# Minibinder substitutions against a COQ10 START domain protein

The target is the Coenzyme Q-binding protein COQ10 START domain-containing protein from Pichiaceae.

Target sequence: MFLQRYNSLLLQTGCRSIFNLAKATGSLKGKSFQNYTIVKKFPYPQPLVYKLISRVDLYHEFIPYCTHSFITKHDDVGEPSIAGLRVGFQAFDEEFSCNLTCENPNLVIAESITHSLFSFLETEWKIKETVEGKSCVAELNLKYEFKSDLYNHVSSLFARKVANLMTKAFERRAFEVTHDSNLIKEYDIEA

Starting binder: SNREILERLADDFARGSDDELLELIRRYGEDGDEPLSRFYAFLDFMADIVGPEEFVRSVRASVA

Modelled complex:
């Protein structure tokens, strides 16, 4: 994040922490949102990876800090259309709900409905087969804006690392599912 | 206010060892007054996700 680096360099001499933080948050005020792209290659079939991502109701079983997750609505073809999850750690405890646009097996878009901390939060997963029946690549596009510039500043330092942890969680889950017949049944997948 | 939060963050991040700062963040997130306590709970969460050493280093560098 060169922007934060450049701001720090400009403020090094004679600056106090309060003025530096105010300057950093001010430098973010001109942005409407944060946007990150993560590309992950999965040595697993595209239909499996699609199911891992679209079955939001199962996230609480493997996504770090996810304490609850659910699907409340499905679209006309039976894919999830409204879902949510709860994230908890110590005193931090937040629930998110989203509209889902699912195009099996290629696309999962989640768009926040309403949340007290975010102006918006959007994820887009595009999944493309690389070796038929064997492997795929998934591209995560993360877009968000917190209501508070302080949250925006701090989150911008770590958003890519958080996104990478999420993709690693999906890869570990893919391994678990392919090695556990109970999980294959839970995801409604034919092996 | 945002100004009051910024002043508190500057004071807290200027002090002590990494362990003292992380303990302050966690305890104030648990027991502090809104709106600062909610933000400190978020900081505590970020610190656990990325690791406390990386968290402190990155935030301090961003406000230096």

All structures and binding effects here are computed predictions, not experimental measurements.

## Design 1: A10F, R26K, E30N, E54R

Binder Ala10 rests on target Ser17 and Ile18, while the other three positions only graze the target. What follows from enlarging Ala10 alongside these polar substitutions?

Predicted affinity is essentially unchanged, and the start remains the running best. Phe10 finds no stable partner, and Arg54 meets the like-charged target Lys161. The Ala10 contacts appear dispensable.

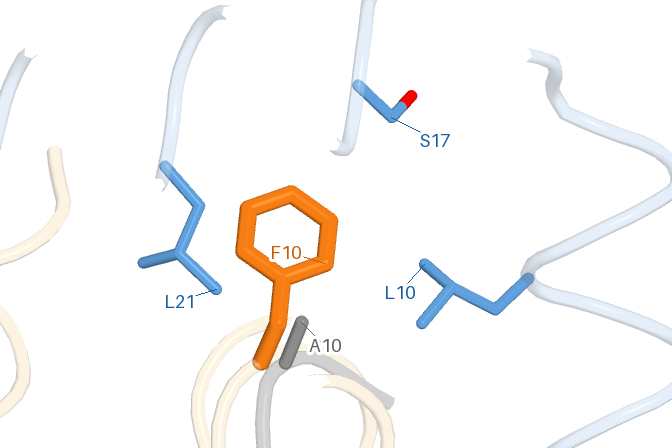
A10F near target Leu10, Ser17 and Leu21, with the old side chain gray, the new orange and target residues blue. Dashes in these pictures mark polar contacts in a single prediction; only those that persist from model to model count as bonds in the text.

## Design 2: D44T, F55L

Binder Asp44 lies against target Phe89, and binder Phe55 against target Phe158. How do threonine and leucine compare?

Predicted affinity falls sharply. The binder shifts, Thr44 only brushes the target, and Leu55 loses steady contact. Poorer packing on either target ring may be responsible.

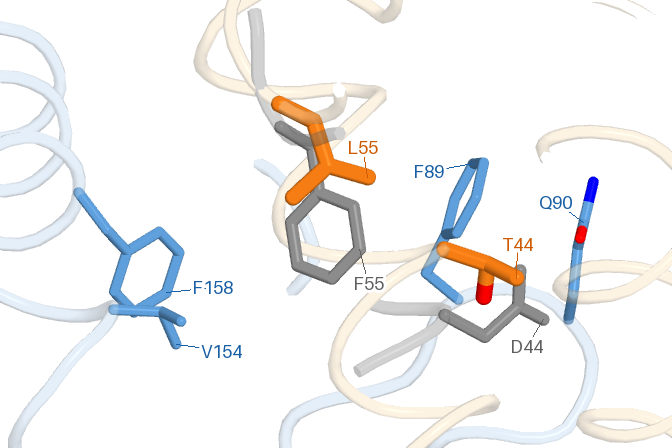
D44T and F55L with target Phe89, Gln90, Val154 and Phe158.

## Design 3: L6I, L9M

Both binder leucines touch target Leu21, and Leu6 also reaches target Ile18, Ala22 and Leu150. What do other hydrophobic residues do here?

The predicted effect is neutral. Both replacements retain target Leu21, and Ile6 keeps target Leu150, which apparently suffices.

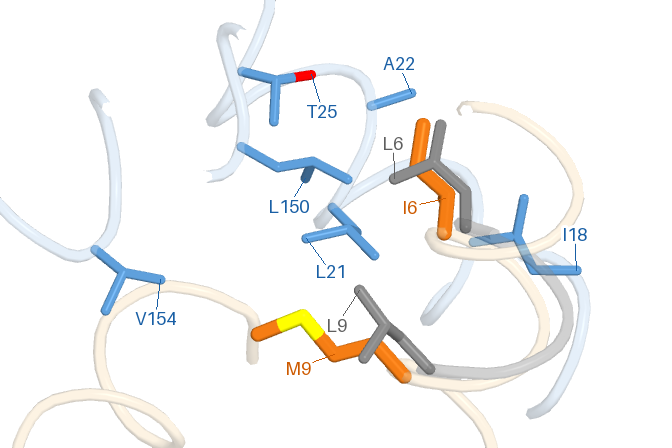
L6I and L9M near target Ile18, Leu21, Ala22 and Leu150.

## Design 4: A41M, V63Y

Binder Ala41 sits against target Ala91 and Phe92. Binder Val63 touches target Leu21 and makes a backbone hydrogen bond with target Asn20. What happens when both grow?

The pair is computed to be unfavorable. Both keep their packing partners, but the hydrogen bond disappears. That loss, or crowding around Met41, could explain the result.

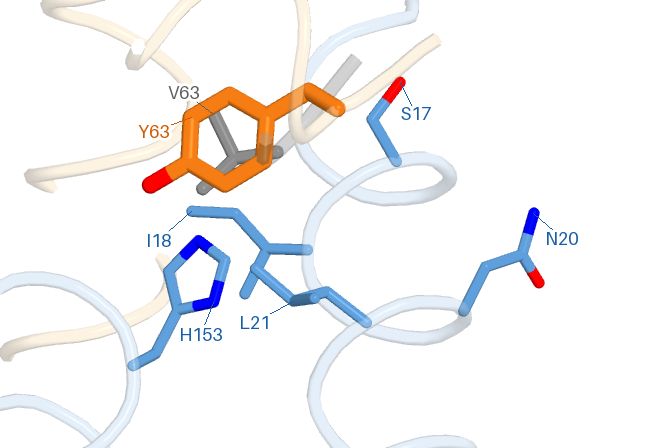
V63Y near target Asn20, Leu21 and His153.

## Design 5: S37Y, F45I

Binder Ser37 has no lasting target contact, while Phe45 nestles among target Tyr65, Val87, Phe89 and Phe92. What comes of adding one ring and removing another?

Predicted affinity decreases. The binder moves, Tyr37 finds no partner, and Ile45 misses target Val87. A ring probably fills this aromatic pocket better.

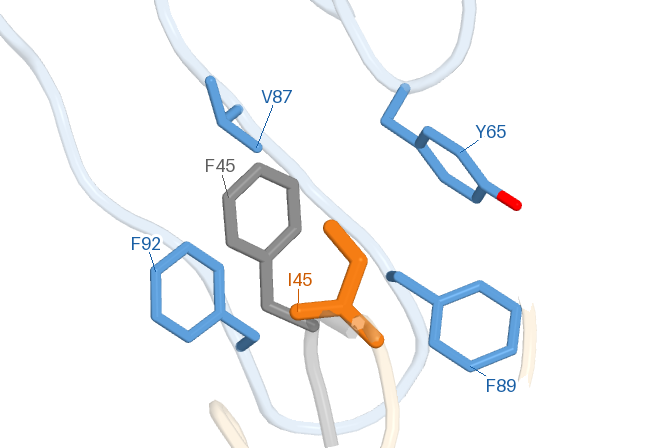
F45I among target Tyr65, Val87, Phe89 and Phe92.

## Design 6: R8Q, R15E, L21I, D44F

Of these binder residues, only Asp44 steadily touches the target, at Phe89. How does the set fare?

Predicted affinity rises, and all four substitutions enter the running best. Phe44 lies against target Phe89 and Gln90, while the other three remain out of contact. A ring plausibly suits this aromatic neighbor better than a carboxylate does, though D44F is not tested alone.

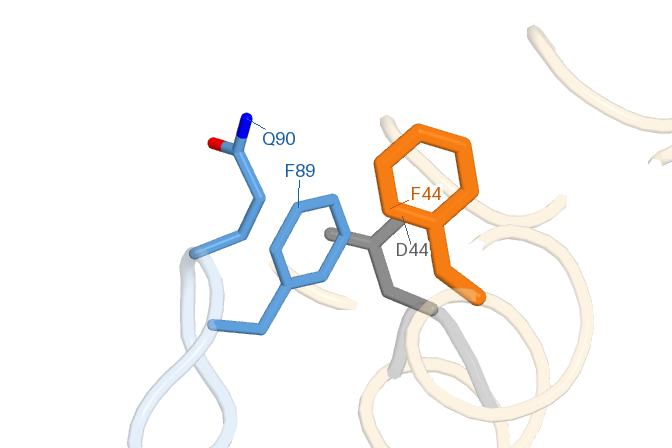
D44F beside target Phe89 and Gln90.

## Design 7: I5M, E30G, D48S, V50A

Binder Ile5 touches target Leu150, Glu30 grazes the target, Asp48 hydrogen-bonds to target Tyr65, and Val50 meets target Phe158 and Lys161. Does replacing them matter?

The design is about level by the score and is not kept. Ala50 loses target Lys161, but Met5 and Ser48 preserve their predecessors' contacts. Position 48 seems not to need a charge.

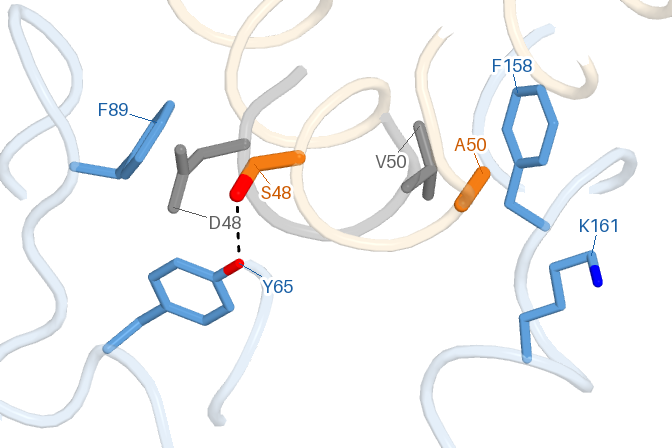
D48S and V50A with target Tyr65, Phe89, Phe158 and Lys161.

## Design 8: F42M, F44L, I49L, S58D

Binder Phe42 fits among target Phe92, Phe146, Tyr151 and Val154, and Phe44 covers target Phe89 and Gln90. Binder Ile49 and Ser58 touch target Tyr65 and Phe158, respectively. What is the net effect?

The predicted effect is negative. Met42 loses target Phe146 and Val154, and Leu44 loses target Gln90. Removing the rings may outweigh Leu49's added reach to target Val162 and Leu165.

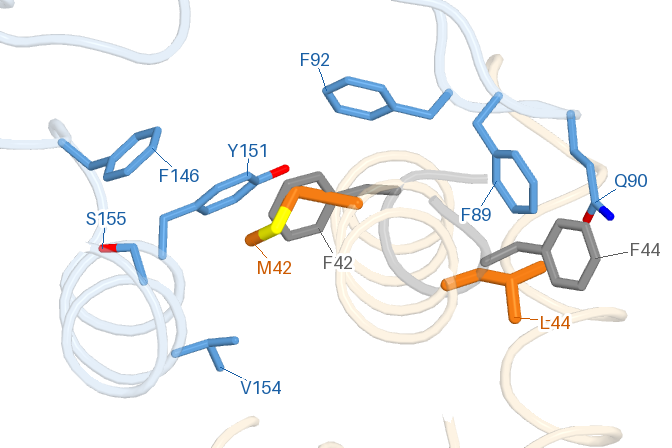
F42M and F44L near target Phe89, Gln90, Phe92, Phe146 and Val154.

## Design 9: F42L, L43F

Binder Phe42 and Leu43 share target Val154 as a partner. What if they trade side chains?

Predicted affinity decreases greatly. The binder repositions, and Leu42 loses target Val154, although Phe43 touches target Leu150, Tyr151 and Val154. A neighboring ring apparently cannot stand in for Phe42.

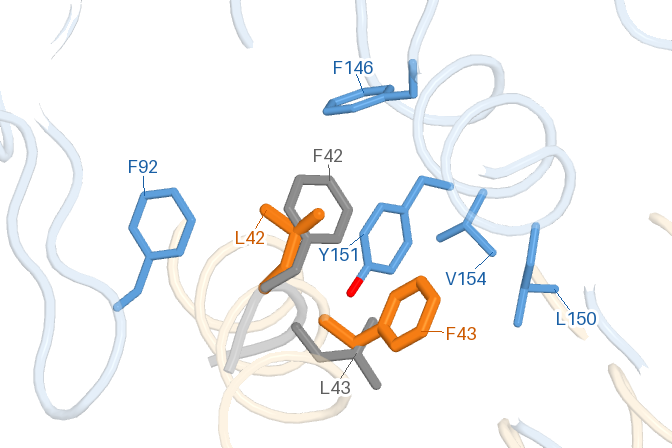
F42L and L43F with target Phe92, Phe146, Leu150, Tyr151 and Val154.

## Design 10: P52A, S58K

Binder Pro52 lacks a steady target partner, and Ser58 touches target Phe158. How do alanine and lysine perform?

The design is superior by the score and becomes the running best. Lys58 still touches target Phe158, while a shift brings binder Leu6 to target His153 and binder Leu22 to target Gln90. Other contacts vanish, so the cause is unclear.

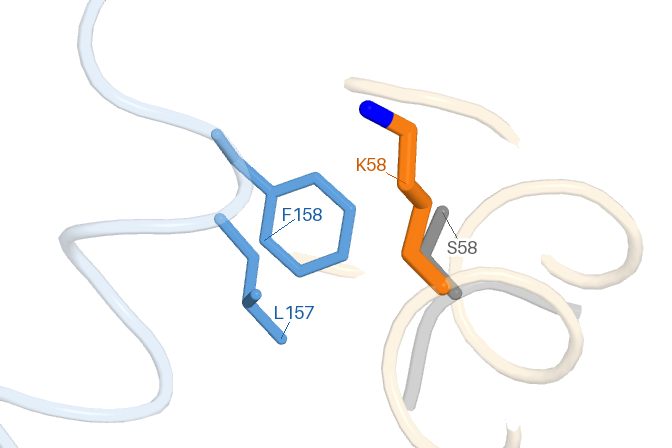
S58K beside target Leu157 and Phe158.

## Design 11: V50E, K58V

Binder Val50 and Lys58 both meet target Phe158, and Val50 also touches target Lys161. What results when one gains a charge and the other loses one?

The predicted effect is strongly negative. The binder shifts, Val58 adds target Leu157, and Glu50 loses target Lys161 instead of pairing with it. A carboxylate against target Phe158 may be costly.

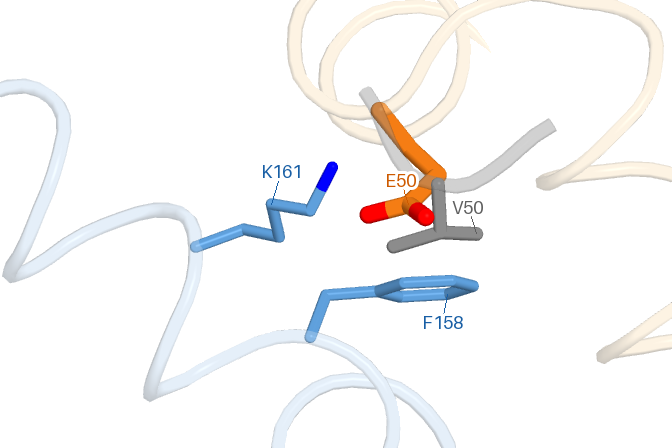
V50E beside target Phe158 and Lys161.

## Design 12: N2D, L43A, F44D, K58S

Binder Asn2 touches target Leu150, and Leu43 target Val154. What happens when they change and binder Phe44 and Lys58, on target Phe89 and Phe158, revert?

Predicted affinity falls steeply. In a shifted pose, Asp2 hydrogen-bonds to target Ser148, Ala43 disengages, and Asp44 loses target Gln90. Reduced hydrophobic packing is a likely cause.

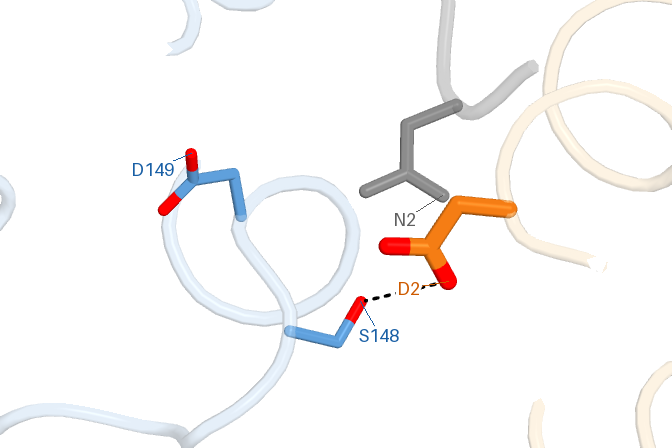
N2D near target Ser148 and Asp149.

## Design 13: I25A, F42Y, F45L, V59L

Binder Ile25 and Val59 skim the target, while Phe42 and Phe45 occupy the pockets around target Phe92. How do these replacements compare?

They are computed to be highly unfavorable. Tyr42 keeps its partners, Leu45 loses target Val87, and Ala25 and Leu59 make little or no contact. A buried hydroxyl at 42 or an underfilled pocket at 45 could be responsible.

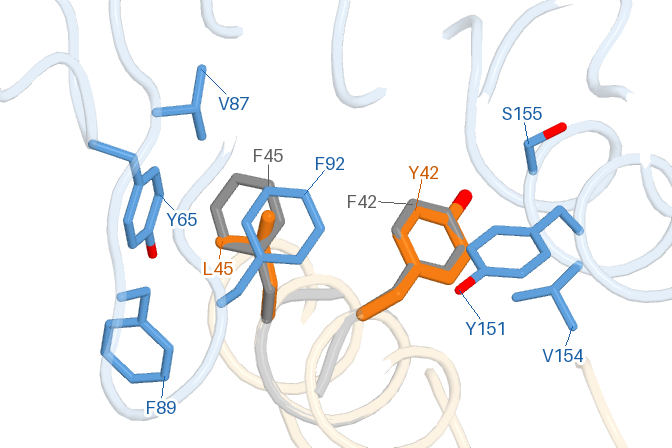
F42Y and F45L near target Tyr65, Val87, Phe92 and Tyr151.

## Design 14: L43I, F55W, K58W, S62D

Binder Leu43 touches target Val154, Phe55 and Lys58 share target Phe158, and Ser62 hydrogen-bonds to target His153. What does this bulkier combination do?

It is far inferior by the score. Asp62 keeps the hydrogen bond, but Ile43 scarcely reaches the target, and both tryptophans leave target Phe158 for Val154 and Leu157. Their bulk may drive the accompanying shift.

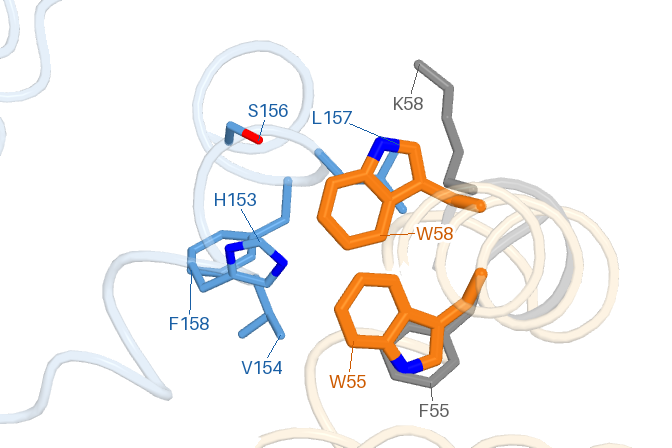
K58W and F55W near target His153, Val154, Leu157 and Phe158.

## Design 15: N2Q, F44I, F55Y, K58R

Binder Asn2 meets target Leu150, Phe44 covers target Phe89 and Gln90, and Phe55 and Lys58 contact target Phe158. How do these mostly conservative substitutions fare?

Predicted affinity decreases sharply. The binder cannot be placed reliably, so contacts offer no explanation.

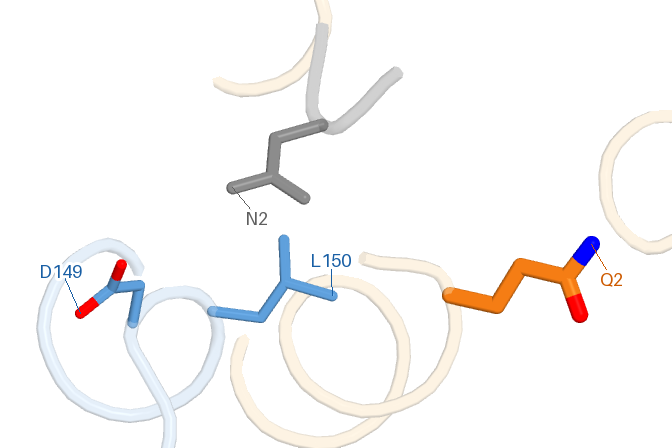
N2Q overlaid on the earlier pose, near target Asp149 and Leu150.

## Design 16: L22M, F45A, F55S, S62K

Binder Leu22, Phe55 and Ser62 contact target Gln90, Phe158 and His153, respectively, and Phe45 fills the pocket at target Val87. What follows from replacing all four?

The set is computed to be very unfavorable. No dependable pose emerges, although losing both interface rings is a plausible cause.

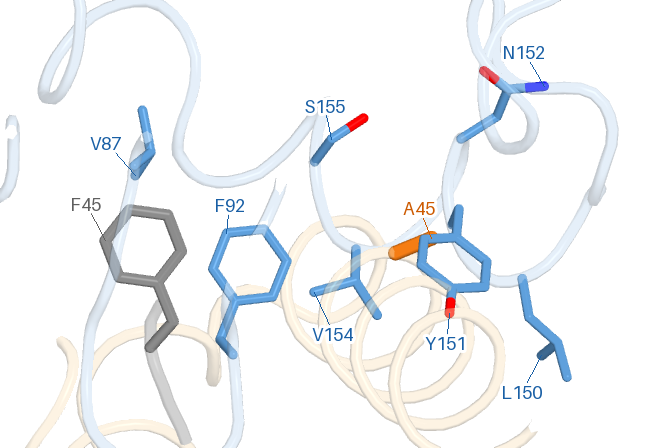
F45A overlaid on the earlier pose, with target Val87, Phe92 and Tyr151.

## Design 17: L22Q, L43H, F44M, V63Y

Binder Leu22 touches target Gln90, Leu43 target Val154, and Phe44 target Phe89 and Gln90, while Val63 grazes target His153. How does this more polar set perform?

Predicted affinity falls. The binder shifts and Gln22 hydrogen-bonds to target Gln90, but Met44 loses target Phe89 and Tyr63 has no steady partner. The lost ring contact, or polar His43 against target Val154, may outweigh the new bond.

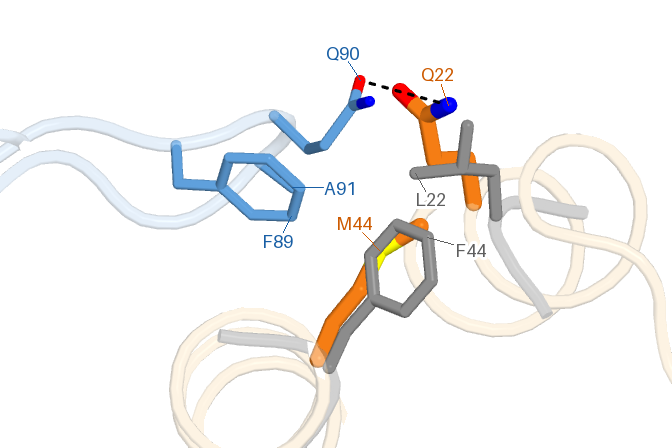
F44M and L22Q with target Phe89, Gln90 and Ala91.

## What the target asks of a binder

The best overall is Design 10, carrying R8Q, R15E, L21I, D44F, P52A and S58K.

Final binder: SNREILEQLADDFAEGSDDEILELIRRYGEDGDEPLSRFYAFLFFMADIVGAEEFVRKVRASVA

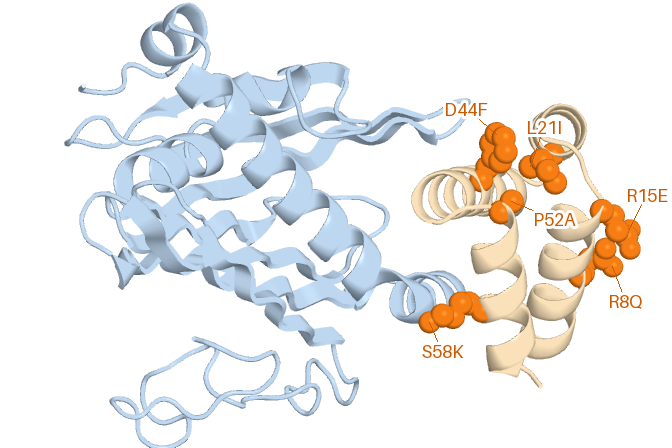
The final complex, with the target pale blue, the binder pale orange and substituted side chains as orange spheres.

The predictions favor an aromatic face on the binder's third helix: Phe42 among target Phe92, Phe146, Tyr151 and Val154, Phe44 on target Phe89 and Gln90, and Phe45 reaching target Val87. They also favor nonpolar Leu43 on target Val154, and Val50 and Phe55 around target Phe158.

Polar contacts border this modelled core. Binder Arg38 pairs with target Glu94, Ser62 hydrogen-bonds to target His153, and either aspartate or serine at 48 bonds to target Tyr65. The first helix appears more tolerant of change.

Because substitutions come in groups, individual preferences are inferences. The predictions argue against replacing the binder's phenylalanines at 42, 44, 45 and 55, shrinking Leu43 or making it polar, and placing an acid at 50.